Tuning a nanobody against an archaeal SCP2 domain-containing protein

The surface this nanobody covered on its target, an SCP2 domain-containing protein from Archaea, was a largely hydrophobic patch of helical residues, rich in phenylalanine and bordered by a short stretch of strand and loop. All structures and binding effects described here were predicted by computation, and none was measured.

Target sequence: MKNLNMGFFGLYLLMSGREAYQQAVRIVEAVKSRADLLKKLEGWERVFQFKPSDADPFYIEVSAGSMKIVEGLHPTPTSTIEASQQDLVSVMKGELDAVKAFFSGRLKVKGNIFATQELNDLLSSTFK

Starting nanobody: EVQLLESGGGLVQPGGSLRLSCAASGFTIRDNILSWVRQAPGKGPEWVSGIIGRTGSTYYADSVKGRFTISRDNSKNTLYLQMNSLRAEDTAVYYCAKLHDDPGGPAYFDYRGQGTLVTVSS

The two are predicted to dock like this:
């Protein structure tokens, strides 16, 4: 059964509308634990707004060599990323290629597409 | 004005090959993101393949990966799709599309051409 691959806790988070946010928290913490990845953030002044179609929005703010996650909407994001919560979770786990999802329309991007690609490259470095 | 002109379609047998071309004007392929999209009779549009012009990075739908190759020639401002091992399911009108990226609005792929028909039939 397809739902069994998520585990009970993963299914609970998806049903409660928080799994994408929690995966983003995990990835942000993974980036912050790696000095090589933090070095790549130098000079970034960017806000990446996430708007899951079926969950509350959150954004990742990169400033002054640090990265933080904040619930809600930012007034002036660098880019806005829209997808289902499940697709965002799949992208954040490395199970769905973000660029292919973008080309196919499963992941929609408003604003700075190239900055979004740089974020994807950084976050993908935390897979495995 | 942005223009995209698809060509190279035709009738082929299963297992055959075709090469589609998309001549672009009004923008440079090198500085843009482009896709091939197809529409089979009675179905909605299906993304096939994409390329990021500045890097040359290529991407494919699972249904065509290993059989189709997207490429471009910057000096001719032309996008290509090499289609090998064609199947009946590949029968469709094929369009090339440029990413429309208006700073204030959502990005989307813009199909401006008439497309080129590929028919795979014995």
């Amino acid at each position: 059964m397809k739902n069994l691959n998520m585990g009970f806790f993963g299914l609970y988070l998806l049903m409660s509308g928080r799994e994408a946010y929690q995966q983003a928290v995990r990835i942000v913490e993974a980036v912050k634990s790696r000095a090589d990845l933090l070095k790549k953030l130098e000079g970034w002044e960017r806000v990446f707004q996430f708007k899951p179609s079926d969950a509350d929005p959150f954004y990742i703010e990169v400033s002054a060599g640090s990265m933080k996650i904040v619930e809600g909407l930012h007034p002036t994001p660098t880019s806005t990323i829209e997808a289902s919560q499940q697709d965002l979770v799949s992208v954040m786990k490395g199970e769905l290629d973000a660029v292919k999802a973008f080309f196919s329309g499963r992941l929609k991007v408003k604003g700075n597409i190239f900055a979004t690609q740089e974020l994807n490259d950084l976050l993908s470095s935390t897979f495995k | 004005e942005v223009q995209l002109l698809e060509s190279g379609g035709g009738l082929v047998q299963p297992g055959g090959s075709l090469r589609l071309s998309c001549a672009a004007s009004g923008f440079t392929i090198r500085d843009n993101i482009l896709s091939w999209v197809r529409q089979a009779p009675g179905k909605g549009p299906e993304w096939v393949s994409g390329i990021i012009g500045r890097t040359g990075s290529t991407y494919y739908a699972d249904s065509v990966k290993g059989r189709f190759t997207i490429s471009r020639d910057n000096s001719k401002n032309t996008l290509y799709l090499q289609m090998n091992s064609l199947r009946a399911e590949d029968t469709a009108v094929y369009y090339c599309a440029k990413l429309h990226d208006d700073p204030g609005g959502p990005a989307y792929f813009d199909y401006r051409g008439q497309g080129t028909l590929v028919t795979v039939s014995s």

Numbering runs sequentially along each chain and follows no antibody scheme. In the starting model, the binder's I33 (CDR1), W47 (framework), Y59 (CDR2) and F109 (CDR3) gathered around target F103. From CDR3, L99 lay against target F102 and I113, while A107 shared a backbone hydrogen bond with target V109. Framework D62 formed a salt bridge with target K100. Every swap below is in the binder, and each mutant was built on and compared with the current lead, the best design up to that point.

The first mutant was S35F, at a CDR1 serine that only grazed target F103. Predicted affinity decreased, and the swap was dropped. No reliable binding pose emerged, possibly because a phenyl ring needed more room than the serine had left.

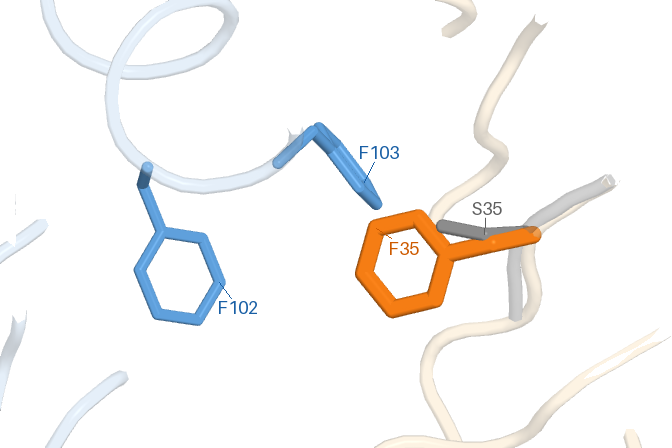
S35F overlaid on the earlier pose near target F102 and F103, with the old side chain gray, the new one orange and target residues blue. Only one of the repeated predictions is pictured each time, with dashes for its possible hydrogen bonds; the text counts only contacts that most of the models share.

G50D put an aspartate in place of a CDR2 glycine that also made only light contact with target F103. This mutant underperformed in silico and could not be placed on the target with confidence. A carboxylate pressed against an aromatic patch would probably lose water without gaining a polar partner.

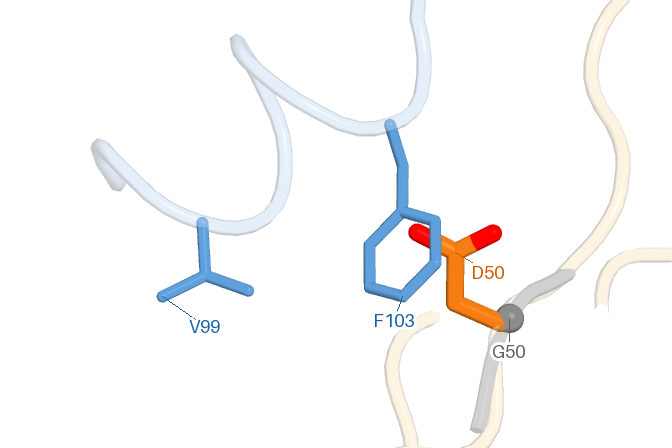
G50D on the earlier pose, beside target V99 and F103.

G50L/Y59E changed the same glycine along with the CDR2 tyrosine that rested on target V99 and F103. The modelled interaction got weaker, so the starting design remained the current lead. The pose was uncertain, and either crowding by leucine or loss of the tyrosine ring could have been responsible.

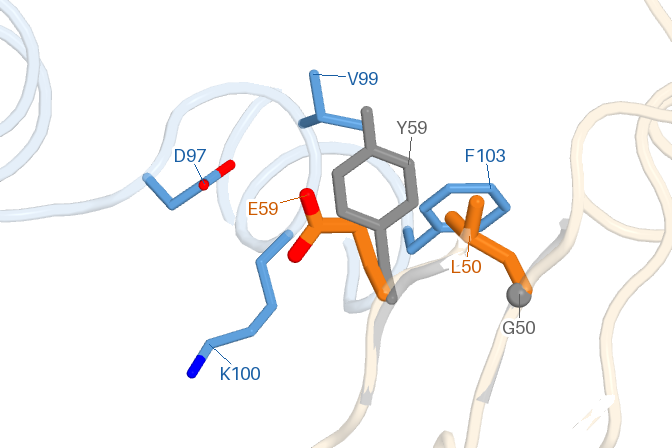
G50L/Y59E on the earlier pose, with target D97, V99, K100 and F103.

In CDR3, P106D replaced a proline that brushed target V109 and K110. Predicted affinity was essentially unchanged, and the swap was not kept. The aspartate lay against target K110 and formed a salt bridge with it, but binder A107 lost its backbone hydrogen bond to target V109. The gain and the loss may have cancelled.

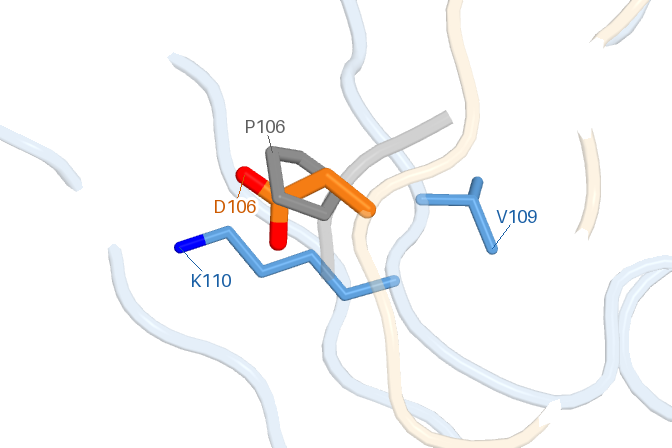
P106D beside target V109 and K110.

I33Y exchanged the CDR1 isoleucine that sat against target F103 and F114 for tyrosine. The result was a better predicted binder and became the current lead. Y33 contacted target F102 and F103 and hydrogen bonded to target Q117. Elsewhere, binder A107 picked up target F102, while binder L99 let go of target I113. Tyrosine probably suited this spot because it could offer a ring to the phenylalanines and a hydroxyl to the neighbouring glutamine.

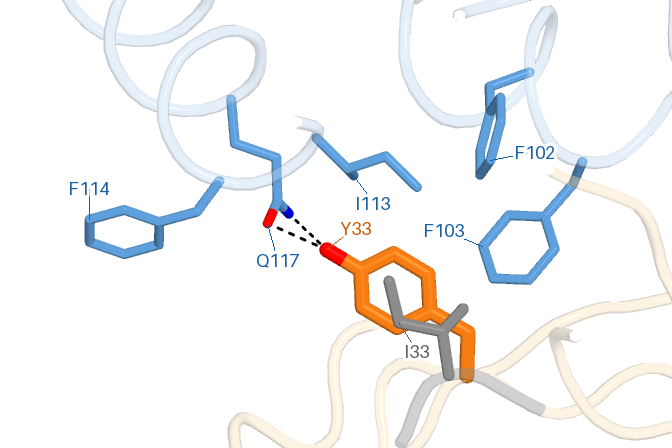
I33Y among target F102, F103, I113, F114 and Q117.

G50E/Y59R placed opposite charges in CDR2, where G50 skimmed target F103 and Y59 now lay across target D97, V99, K100 and F103. Predicted affinity decreased sharply, and no dependable pose was found. Arginine might in principle have paired with target D97, but any such benefit seemed to be outweighed by adding charge and removing a ring at a hydrophobic contact.

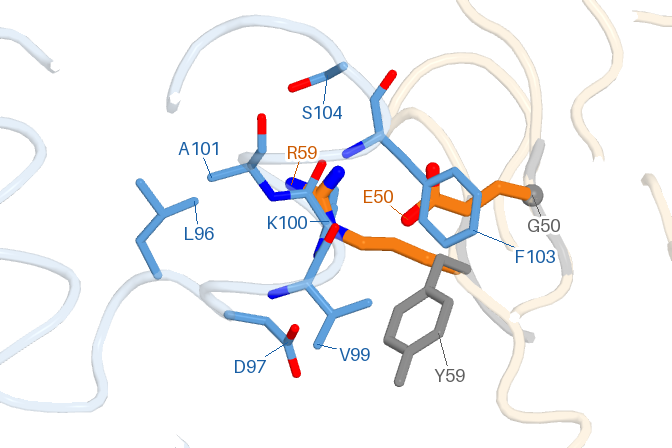
G50E/Y59R on the earlier pose, with target residues including D97, V99, K100 and F103.

G50I introduced a branched, nonpolar side chain at the glycine beside target F103. It was a far poorer predicted binder, with no well-defined placement. Since aspartate and isoleucine had each done harm alone, lack of space looked a likelier common explanation than charge. A backbone conformation that favored glycine was another possibility.

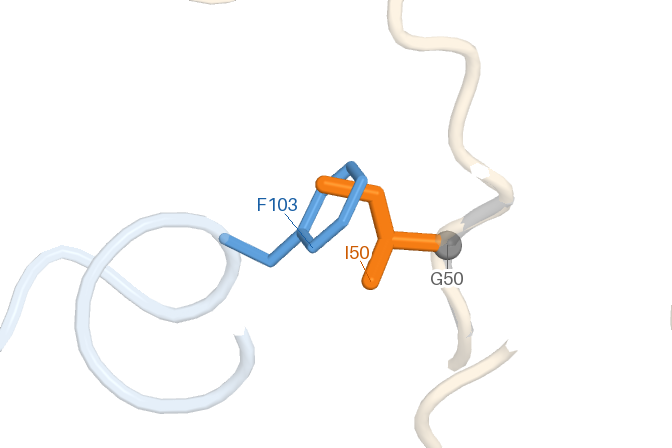
G50I on the earlier pose, next to target F103.

G50D/G105A altered two glycines, the CDR2 one near target F103 and a CDR3 one that lightly touched target K110 and G111. The modelled interaction got much weaker, and the pose was unresolved. G50D had already been unfavorable by itself on the starting design, so this mutant said little about the alanine.

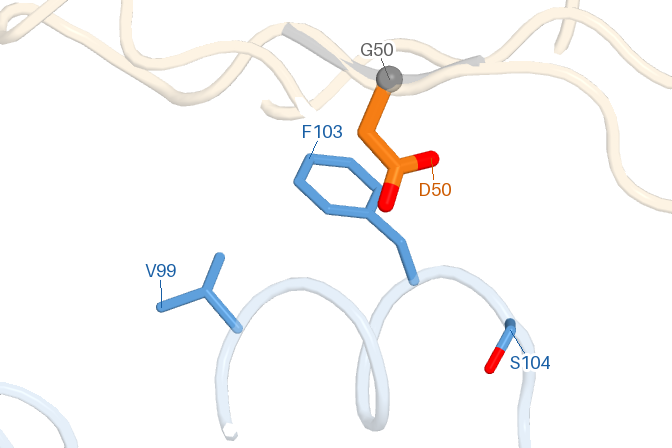
G50D on the earlier pose, with target V99, F103 and S104.

Y59M/F109I made two aromatic residues aliphatic. Binder Y59 had covered target D97, V99, K100 and F103, and binder F109 had leaned on target F102 and F103. The pair underperformed badly in silico and gave no trustworthy pose. Both replacements were hydrophobic, which suggested that ring shape or size mattered at one or both sites.

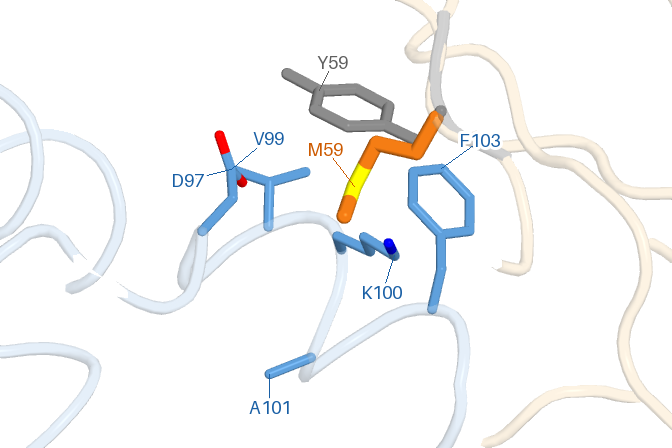
Y59M on the earlier pose, near target D97, V99, K100 and F103.

Y59D changed only the tyrosine spanning target D97, V99, K100 and F103. It was predicted to weaken binding greatly, leaving the I33Y design as the current lead. There was no reliable complex to inspect, but a short aspartate could hardly have covered the same nonpolar surface, and target D97 may have repelled it.

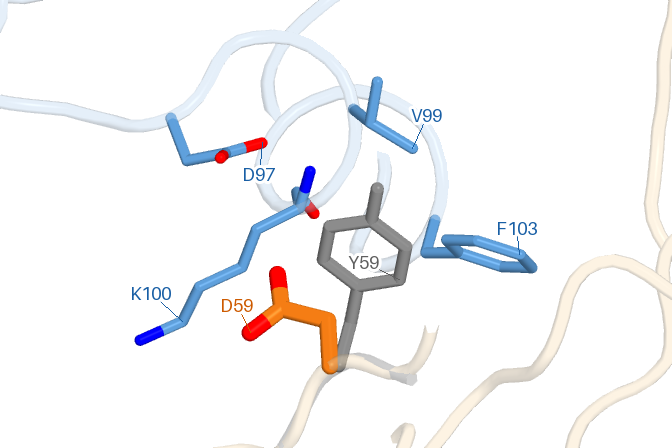
Y59D on the earlier pose, facing target D97, V99, K100 and F103.

A107N modified the CDR3 alanine that touched target F102 and I113 and paired its backbone with that of target V109. Predicted affinity increased, and the swap joined I33Y in the current lead. Asparagine kept the F102 contact and the backbone pairing, and added hydrogen bonds to the main chain of target V109 and G111. Target I113 lost its packing with binder residues 107 and 101 but regained binder L99. The likely benefit was that a short amide could satisfy exposed backbone groups where the target's strand ran into a loop.

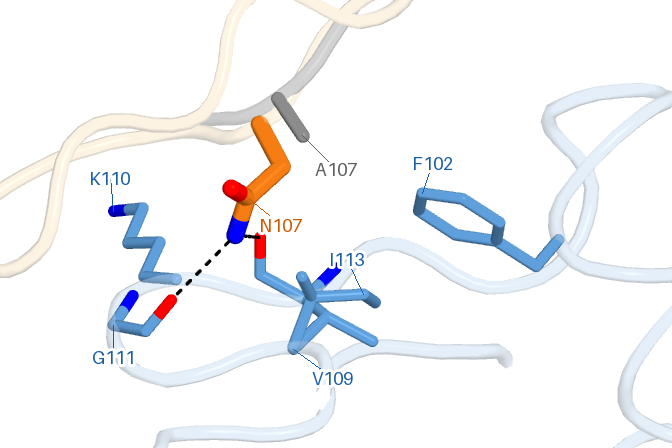
A107N with target F102, V109, K110, G111 and I113.

G105E replaced a CDR3 glycine that by now shared a backbone hydrogen bond with target G111. This was a poorer predicted binder and was set aside. The glutamate only grazed G111, the hydrogen bond was gone, and binder N107 came away from target F102. Glycine's flexibility may have been what let the loop approach closely enough to bond.

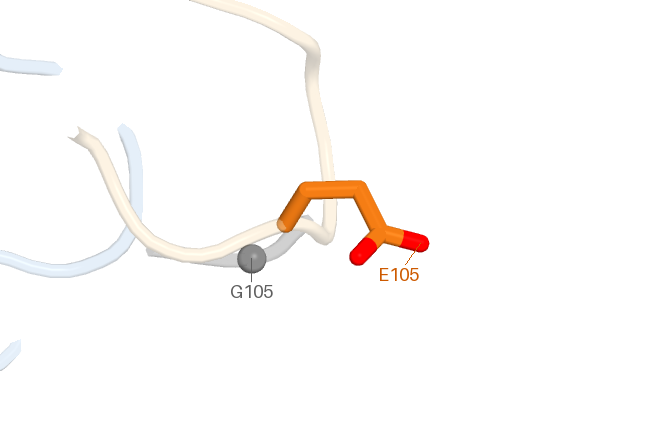
G105E, with no target residue near enough to be drawn.

R54Y went into CDR2, at an arginine with no consistent target contact. The modelled interaction was about as strong as before, so arginine stayed. The tyrosine reached target F114 and hydrogen bonded to target Q117, and these new contacts did not explain the lack of a gain.

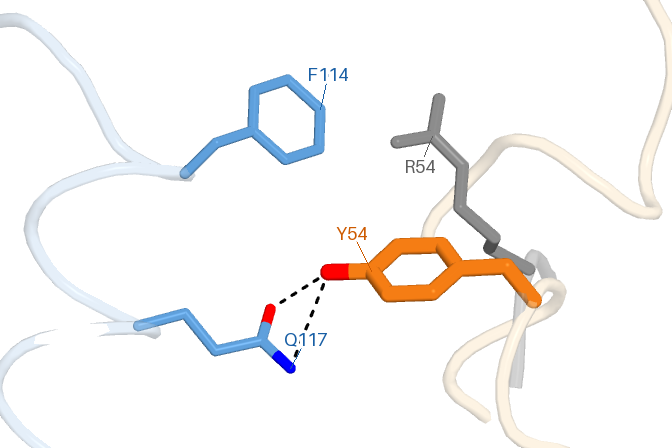
R54Y beside target F114 and Q117.

Y59H/N107M changed both the tyrosine over target D97, V99, K100 and F103 and the asparagine that touched target F102 and bonded to target V109 and G111. A large decrease in predicted affinity followed, with no convincing pose. Histidine is smaller and more polar than tyrosine, and methionine lacks asparagine's amide, so either swap could have contributed.

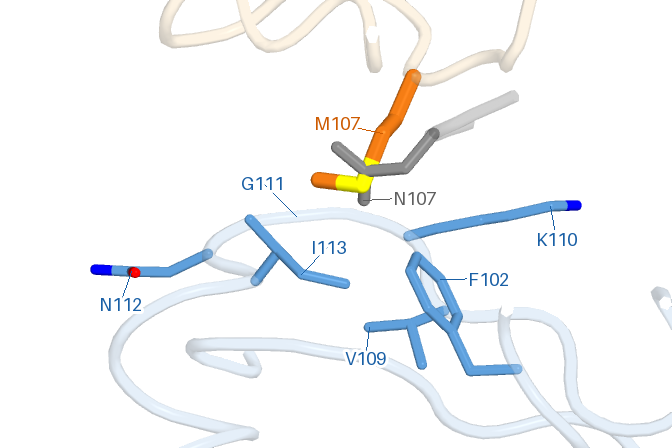
N107M near target F102 and the stretch from V109 to I113.

L34Y/D101L combined a swap in CDR1, where leucine made marginal contact with target F103, and one in CDR3, where aspartate brushed target I113 and F114. It outperformed the current lead in silico, and both swaps were carried forward. Y34 still hardly touched F103, whereas L101 settled against target F114. Binder Y33, I52 and R54 gained contacts with target I113, Q117 and F114, respectively, while binder N107 and F109 lost theirs with target F102. Trading a charge for leucine beside a phenylalanine was a plausible source of the gain, but neither swap was tested alone, and Y34 may have acted indirectly.

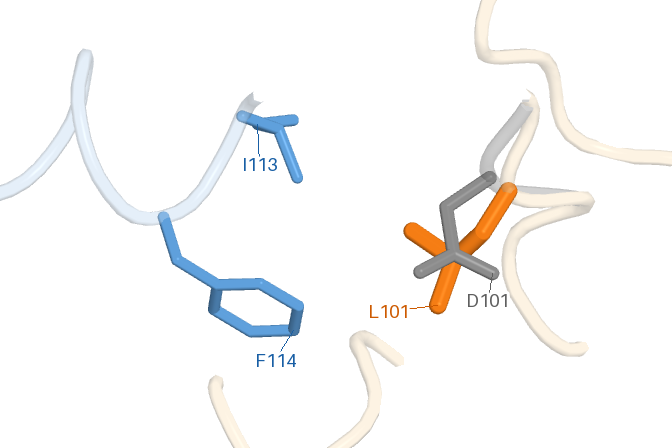
D101L next to target I113 and F114.

F109S put serine in place of the CDR3 phenylalanine resting on target F103. The modelled interaction became far weaker, and the binder had no clear placement. Removing the ring probably left a gap in the hydrophobic surroundings of F103, consistent with the earlier mutant containing F109I.

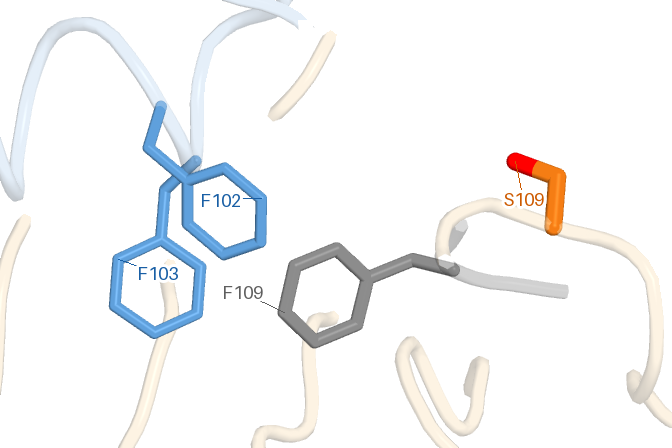
F109S on the earlier pose, with target F102 and F103.

L99V shortened the CDR3 leucine that bridged target F102 and I113. The swap was predicted to weaken binding and was not retained. Valine held on to F102 but no longer reached I113, and renewed contact between binder F109 and target F102 apparently did not compensate. Leucine's extra length seemed to matter.

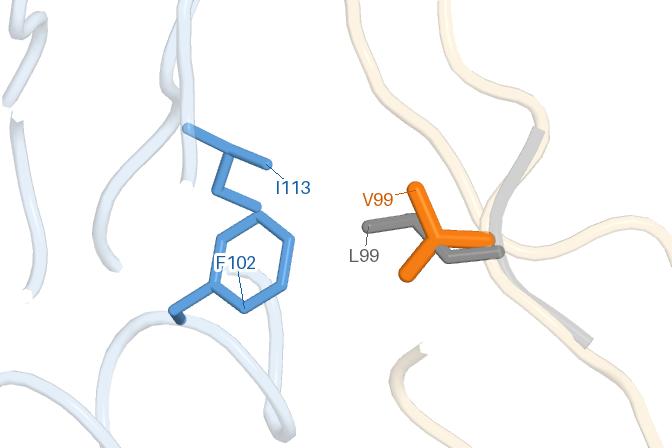
L99V with target F102 and I113.

Y33I/R54S restored isoleucine where tyrosine had contacted target F102, F103 and I113 and bonded to Q117, and trimmed the arginine lying on target F114. Predicted affinity decreased, and the current lead stood. I33 touched only target F103, and S54 made no lasting contact. Binder I52 also lost target V99 and Q117, and binder Y59 lost target D97. The result agreed with the earlier benefit of I33Y alone, although the share due to R54S could not be separated.

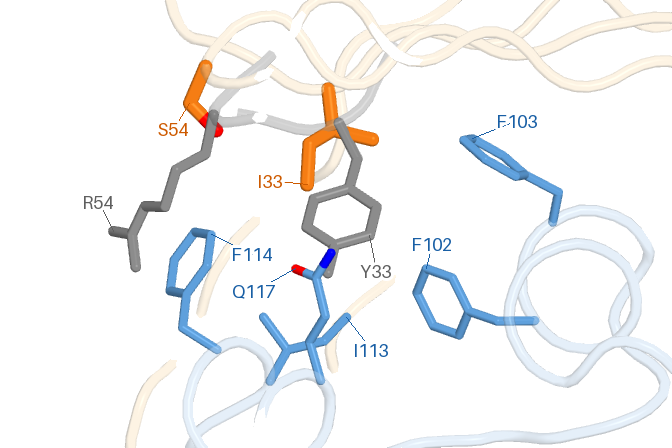
Y33I/R54S among target F102, F103, I113, F114 and Q117.

The best design overall was I33Y/L34Y/D101L/A107N. It was a far better predicted binder than the starting nanobody, and its interface was modelled with confidence.

Final sequence: EVQLLESGGGLVQPGGSLRLSCAASGFTIRDNYYSWVRQAPGKGPEWVSGIIGRTGSTYYADSVKGRFTISRDNSKNTLYLQMNSLRAEDTAVYYCAKLHLDPGGPNYFDYRGQGTLVTVSS

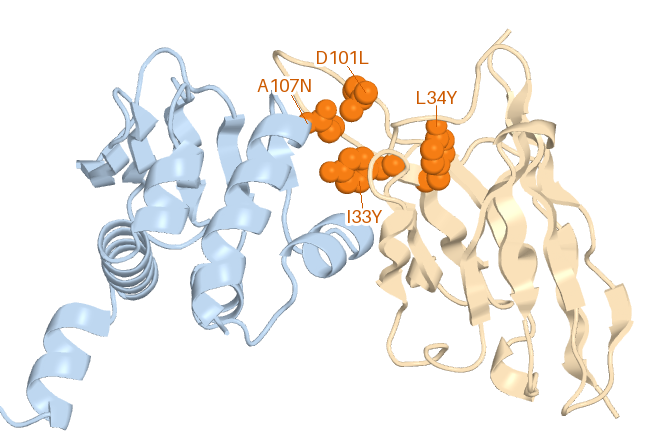
The whole final complex, with the target pale blue, the binder pale orange and the side chains changed from the start as orange spheres.

For this target, the predictions favored a binder that surrounded target F103 with aromatic rings: tyrosine at 59, phenylalanine at 109, and tyrosine at 33, which also reached target Q117. Framework W47 and the salt bridge from binder D62 to target K100 were present in both the starting and final models, though neither was varied. Leucine at binder 99 was preferred to valine for spanning target F102 and I113, and leucine at 101 against target F114 was favored in combination with Y34. Along the backbone of target V109 and G111, the preference was for hydrogen bonding through asparagine at 107 and glycine at 105.

The predictions argued against replacing binder G50 with either acidic or bulky nonpolar residues, putting a large ring at 35 or glutamate at 105, and removing the rings at 59 or 109. An added salt bridge or hydrogen bond at the rim, as at binder 106 and 54, was not enough by itself to increase predicted affinity.